A minibinder for a Streptomyces DUF6879 domain-containing protein

The binder covers a surface where helices, strands and loops of the target, a DUF6879 domain-containing protein from Streptomyces, come together. Aromatic and aliphatic side chains make up much of this patch, with charged and polar groups around them.

The target sequence is: MEPWTRLIRRVTGEGKTVRRVRVVTEPHTPYIQWEHTTTALDEEAGEEIRWLPRHRLPESITFPVGGNDWWLYDDRLLAVGHFGPDGRVLGSELIEDPDTVAECVRLRDLLWSAAIPHPEYKP

The 63-residue starting binder is: RIPKEGDYDGVKPYFSEDQLEAFKKMVKDYNEDSKDLSPEERRSRGNLMTATFILEVYLKKNQ

The predicted pose of the binder on its target:
Amino acid sequence: MEPWTRLIRRVTGEGKTVRRVRVVTEPHTPYIQWEHTTTALDEEAGEEIRWLPRHRLPESITFPVGGNDWWLYDDRLLAVGHFGPDGRVLGSELIEDPDTVAECVRLRDLLWSAAIPHPEYKP
Amino acid sequence: RIPKEGDYDGVKPYFSEDQLEAFKKMVKDYNEDSKDLSPEERRSRGNLMTATFILEVYLKKNQ
């Protein structure tokens, strides 16, 4: 079992909520096609997954942290991932500033509202 | 600011020294082990890996 899935199963079993919005370009690459077919396993672990095709992003969206590779923990900690052009991990940035976190909370709610639940997303 | 490889200033205040060393090792090992992956898959898997580590750190701090 993948480490993420094990952790998600644990925390959702304790009553916590885990949600993920997958912002994707259509048509899908072979890798995204594979991820789409395996997403049911993530949902069985308790993760709620929605898909947002990039063309459905509201044009006024500004990502306060420079991209869409970020995570919110209890609306109190923001983690931003940094990656090189070849996909290697360069590091992460952890942000606790309440104003920055609040901006990302509002963005999270907007993106979640616009995104398509996995069972309804038929690319 | 412009991130570069080996710059962990963004996580240092949140991690213990042991957590920071574990994070650095995990990243170095992942980058070596993922050289054959496409950039898309490498980024996606790495993103989830770091998020998992940070979640574990967060849960320990806030229990």

All structures here are modeled, and every outcome is a prediction drawn from them rather than a measurement.

The binder's third helix supplies most of the interface. Its early turns make polar contacts with target Y31, E35, D69 and D86, and its later turns lie against target W4, L7, W71 and Y73. The second helix meets target R88 and V89, while the N-terminal region follows the target strand from L90 to L94. Each variant is made from, and compared with, the best design so far, which I call the reference.

The first variant, Y58W, leaves computed binding about level with the starting design. The tyrosine, late in the third helix, lies against target Y73, D74 and L77 and hydrogen-bonds to D74. Tryptophan does all of that and also reaches target R76. The site seems to have room for a larger ring without rewarding it, and the tyrosine stays.

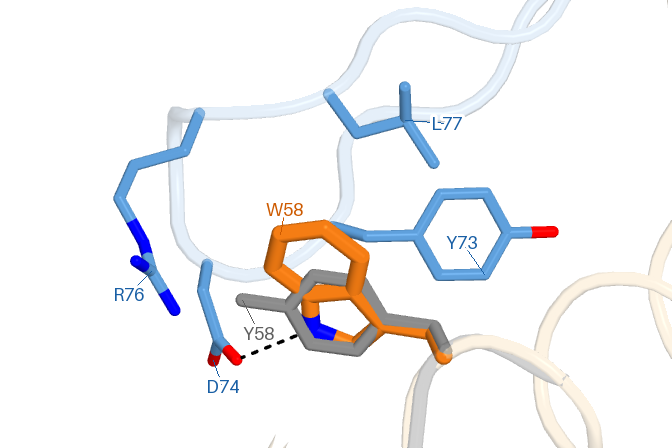
Y58W, with the old side chain in gray, the new one in orange, and target Y73, D74, R76 and L77 in blue. Here and below, any dashes link polar atoms that lie close in one sampled model; some don't hold up in repeat predictions, and the text doesn't count them.

With P3Y, in the first helix, predicted binding is stronger, and this variant becomes the reference. Both the proline and the tyrosine rest against target H82. An aromatic ring may offer the histidine a broader surface, or removing proline may relax the backbone, but the contacts alone do not explain the gain.

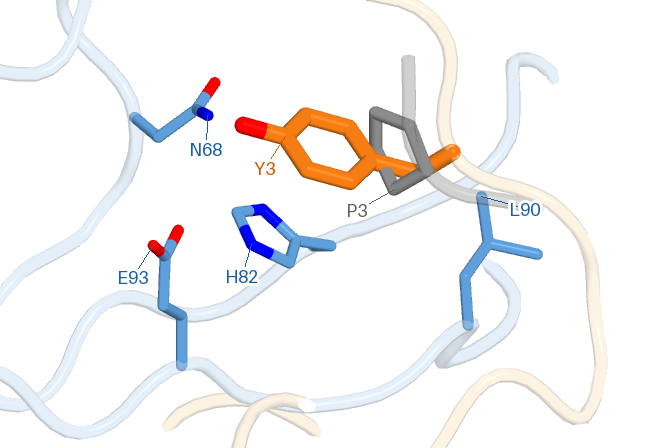
P3Y beside target N68, H82, L90 and E93.

Y14K and G46W together score below the reference and are dropped. In the binder's loop, Y14 touches target L94 and hydrogen-bonds to E96, whereas lysine only grazes E96. In the third helix, tryptophan presses against target F83 and V89, which the glycine hardly reaches. Meanwhile binder G10 loses its backbone hydrogen bond to target L94, and binder V11 leaves target S92. The lost ring, the added bulk or both could be responsible.

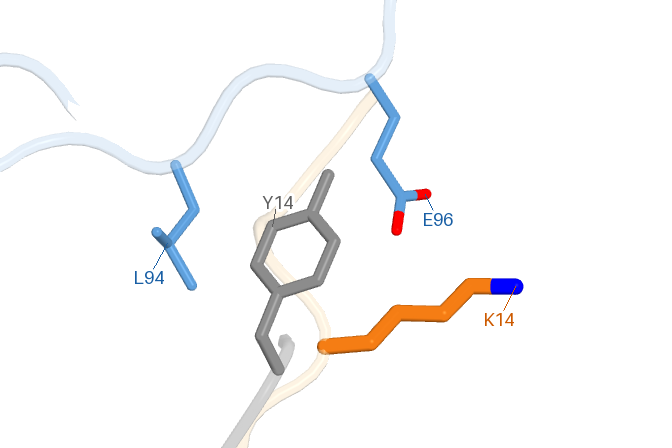
Y14K with target L94 and E96.

Pairing N31D with N62Q makes no real difference to computed binding, so neither is kept. N31, in the second helix, leans on target R88 and hydrogen-bonds to the backbone of V89. Aspartate, which lacks the amide donor, loses that bond and only brushes R88 despite its opposite charge. Near the binder's C terminus, glutamine preserves the asparagine's hydrogen bond to target R76.

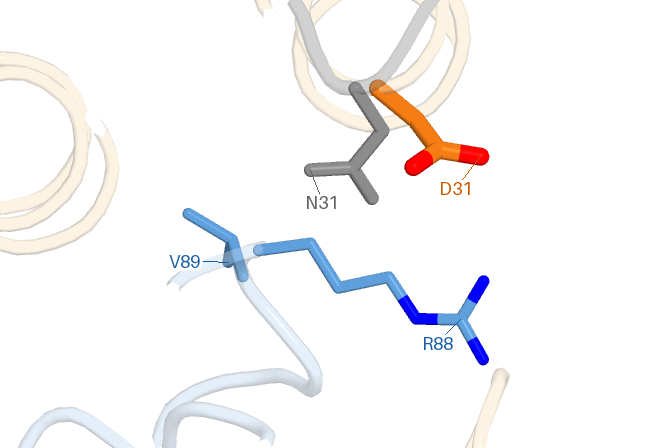
N31D next to target R88 and V89.

Y58W comes up again, now on the reference carrying Y3, and scores about the same as that reference. Here the tyrosine hydrogen-bonds to both target D74 and R76. Tryptophan retains the bond to D74 and simply lies against R76, apparently an even exchange. The reference is unchanged.

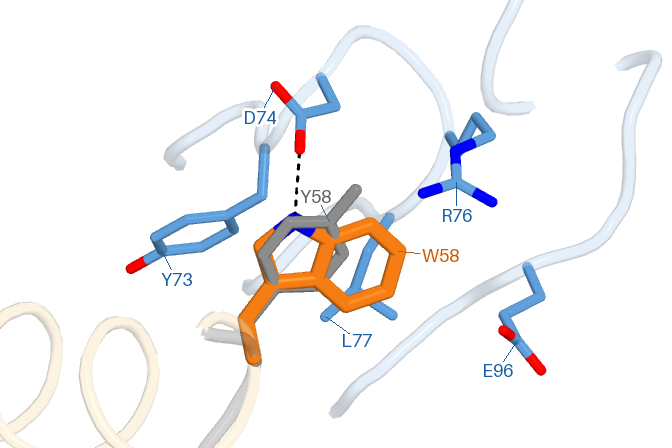
Y58W among target Y73, D74, R76, L77 and E96.

When K4V is combined with Y58F, computed binding goes up, and both mutations are carried forward. Position 4, in the first helix, only skims target L90 as either residue. Phenylalanine keeps the ring against target Y73, D74 and L77 but gives up the hydroxyl's bonds to D74 and R76, so those appear dispensable. Elsewhere, binder Y3 gains hydrogen bonds to target H82 and E93. Neither mutation is tested alone, so the credit belongs to the pair.

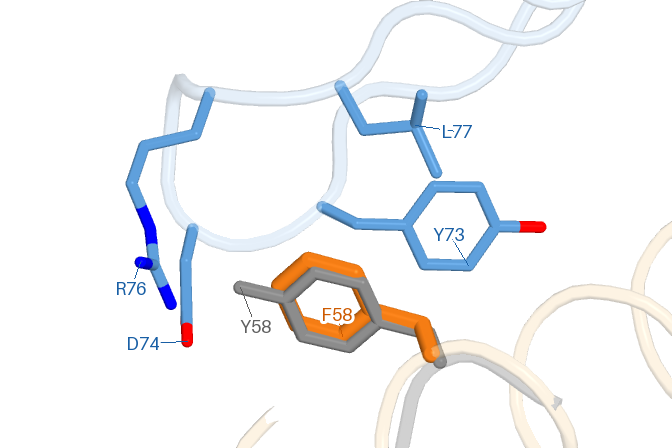
Y58F with target Y73, D74, R76 and L77.

Predicted binding is weaker with L48W, and the leucine is retained. From the middle of the third helix, L48 touches both target W4 and W71. Tryptophan keeps W71 but exchanges W4 for target R20. I suspect the indole is too large to settle where the leucine does, and so gives up a good nonpolar partner.

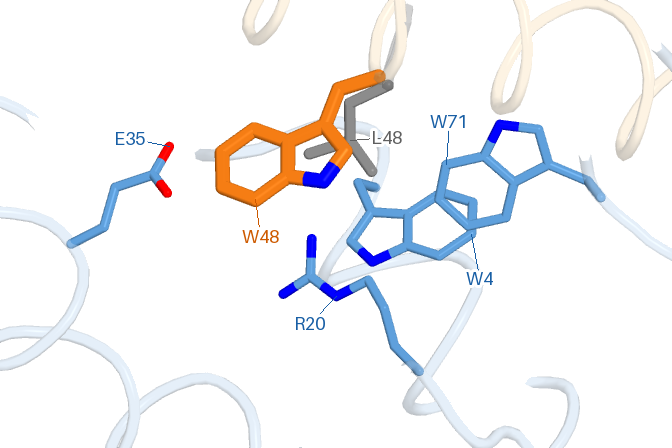
L48W among target W4, R20, E35 and W71.

One residue earlier, N47S scores on a par with the reference and is not adopted. The asparagine fits against target D69, W71 and F83 and hydrogen-bonds to W71. Serine covers less surface but bonds to both D69 and W71, while binder R43 loses its salt bridge to target D69. The gains and losses in this polar network may roughly cancel.

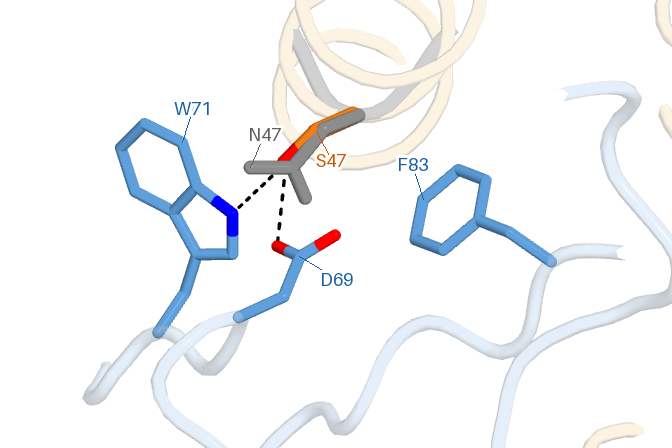
N47S facing target D69, W71 and F83.

E41D sends computed binding down, so the glutamate stays. Both acids, near the start of the third helix, contact target Y31, and the only contact lost is a distant hydrogen bond from binder Y3 to target E93. That explains little. Aspartate is shorter and generally less favorable in a helix, which might contribute.

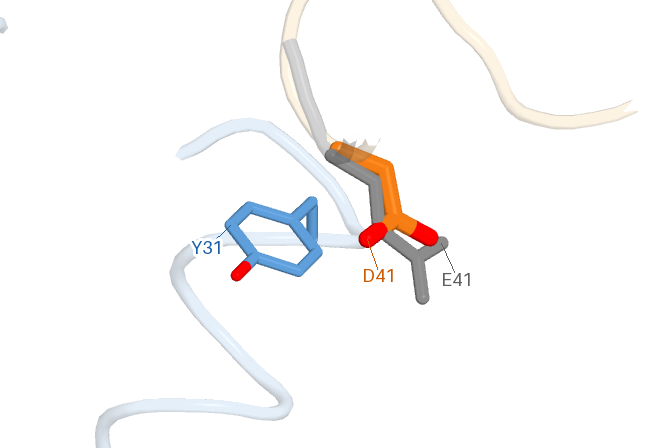
E41D beside target Y31.

The G46S variant scores below the reference and is set aside. Like the glycine, serine makes only glancing contact with target F83 and V89, adding a light touch on G87. Yet binder G10 and V11 again lose their contacts with target L94 and S92, as they do in the variant containing G46W. A side chain at position 46 may shift how the whole binder sits, which would make glycine useful for its small size.

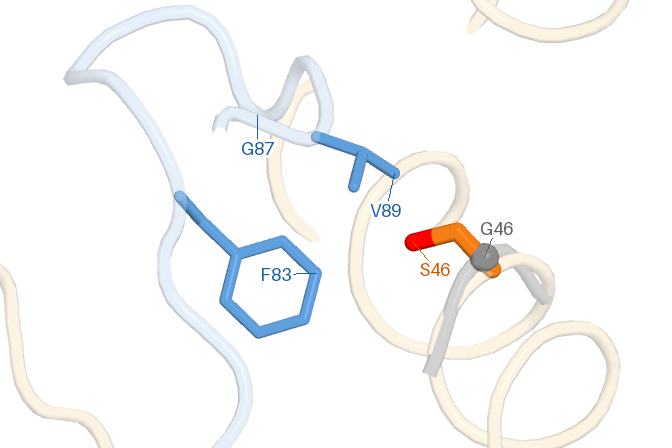
G46S near target F83, G87 and V89.

Computed binding holds steady with N31I, and the reference stands. Isoleucine stays against target R88 but has no side-chain donor for the backbone of V89, while binder T50 picks up a contact with that valine. Taken with the variant containing N31D, this suggests that the asparagine's hydrogen bond is not essential.

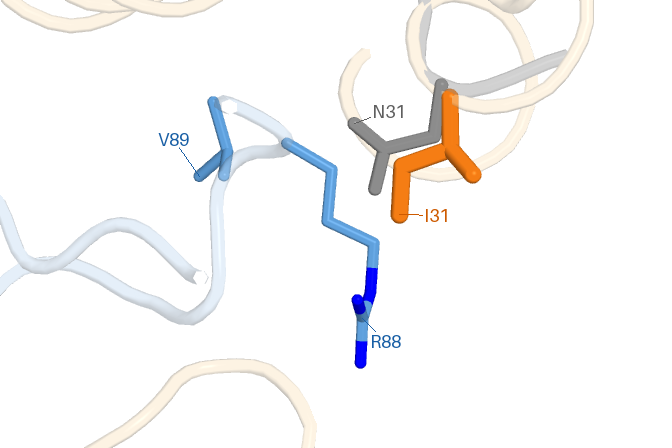
N31I alongside target R88 and V89.

P39K, at the head of the third helix, leaves predicted binding much as it was and is not carried forward. Lysine touches target D86 just as proline does, without forming a salt bridge. Placing a positive charge near an acid does not guarantee that they pair, especially when a flexible side chain can turn toward water.

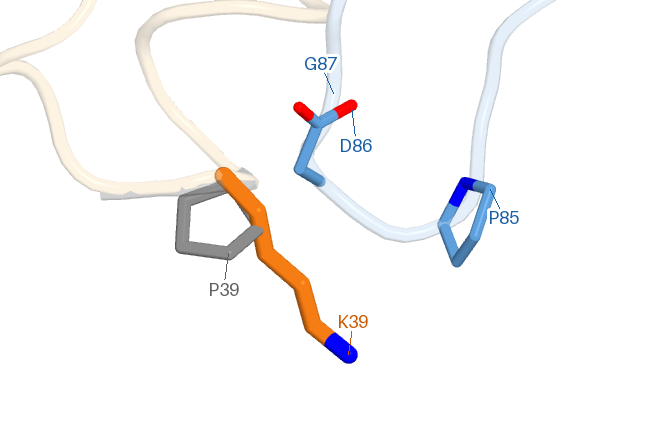
P39K by target P85, D86 and G87.

The double mutation R43K and L48V scores level with the reference, which remains in place. Lysine reproduces the arginine's salt bridge to target D69, its contact with F83 and its backbone hydrogen bond to G87. Valine holds on to target W4 but no longer reaches W71. Since L48W loses W4 and fares worse, W4 may be the more important partner, though the accompanying R43K clouds that comparison.

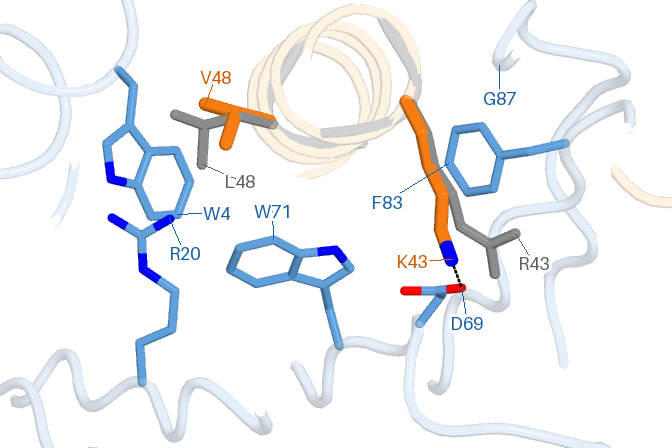
R43K and L48V with target W4, R20, D69, W71, F83 and G87.

F23A, in the second helix, has no clear effect on computed binding and is not kept. The phenylalanine only grazes target S92, and alanine makes no lasting contact, so the ring seems to add little to the interface. Whether it helps the binder fold is a separate question.

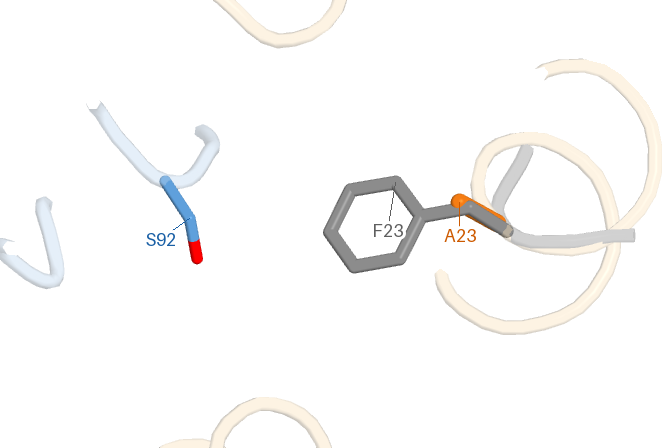
F23A near target S92.

With G10K and N62E together, predicted binding is essentially unchanged, and neither joins the reference. Glutamate replaces the hydrogen bond to target R76 with salt bridges to K16 and R76, but it also sits close to the like charge of target D74. Lysine in the binder's loop loses the glycine's backbone bond to target L94, and binder E5 loses its salt bridge to target R88. These costs may offset the new charge pairs.

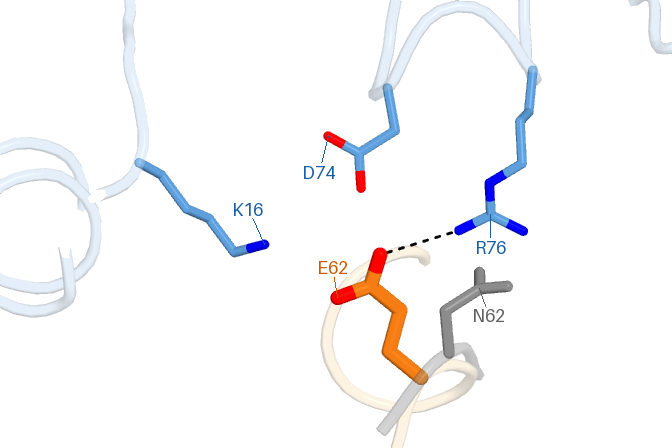
N62E among target K16, D74 and R76.

R1F scores above the reference and takes its place. The arginine at the binder's N terminus has no stable partner, whereas phenylalanine lies on target L90 and G91. Covering this nonpolar stretch of strand with a ring is the likely source of the gain. Binder Y3 loses its contact with target H82 and its hydrogen bond to E93, but the same happens in several neutral variants, so those interactions look loosely held.

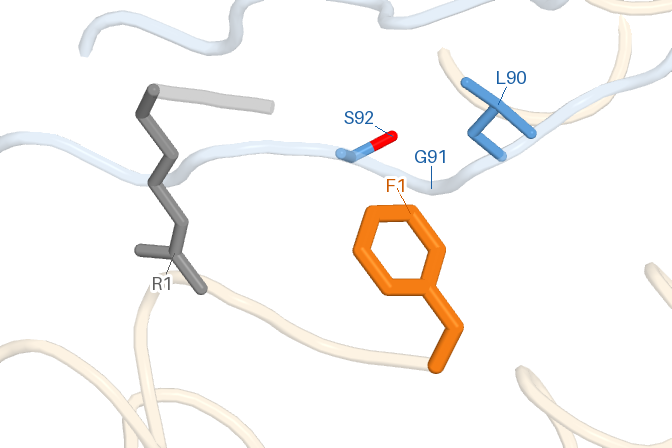
R1F with target L90, G91 and S92, the old binder laid onto the new pose.

R43Y leaves computed binding about where it was, so the arginine stays. Tyrosine trades the salt bridge with target D69 for a hydrogen bond, while preserving the contact with target F83 and the backbone bond to G87. Arginine, lysine and tyrosine all serve here, which suggests that reach and a polar tip matter more than charge.

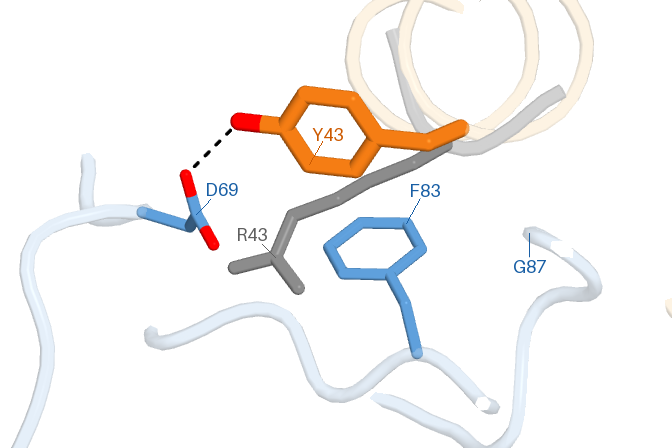
R43Y beside target D69, F83 and G87.

The best design overall carries R1F, P3Y, K4V and Y58F. Its predicted binding is far stronger than that of the starting design, and its interface is modeled with confidence. Its sequence is: FIYVEGDYDGVKPYFSEDQLEAFKKMVKDYNEDSKDLSPEERRSRGNLMTATFILEVFLKKNQ

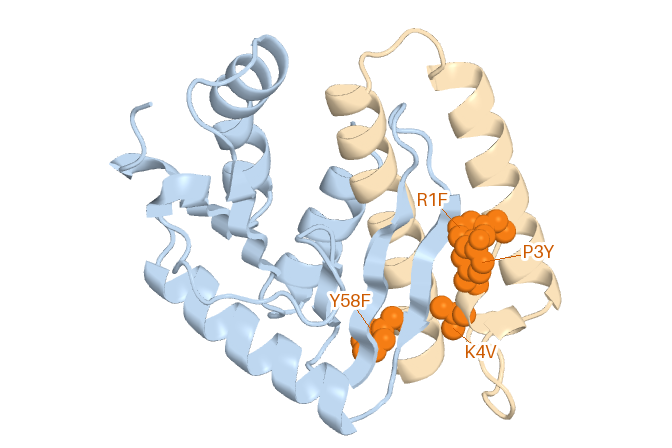
The whole final complex, with the target in pale blue, the binder in pale orange and the side chains that differ from the start as orange spheres.

For this target, the predictions favor a long helix with a largely nonpolar face, in which binder L48, A51, T52, I54, L55 and F58 cover target W4, L7, W71, Y73 and L77. Position 58 accepts each aromatic ring tried and appears not to need a hydroxyl, while position 48 suits a modest aliphatic residue that reaches target W4. At the polar end, binder E40, R42 and S44 bond to target T29, D86, Y31 and E35, though no variant tests them. Positions 43 and 47 accept different side chains that keep polar links to target D69 and W71.

The predicted gains all involve a more hydrophobic N terminus on the binder: a ring at position 1 over target L90 and G91, tyrosine at 3 and, jointly with F58, valine at 4. Changing charges or hydrogen bonds at binder positions 31, 39 and 62 brings no evident benefit. The predictions argue against tryptophan at 48, shortening E41 to aspartate and adding a side chain at G46, and, less certainly, against giving up the ring of Y14.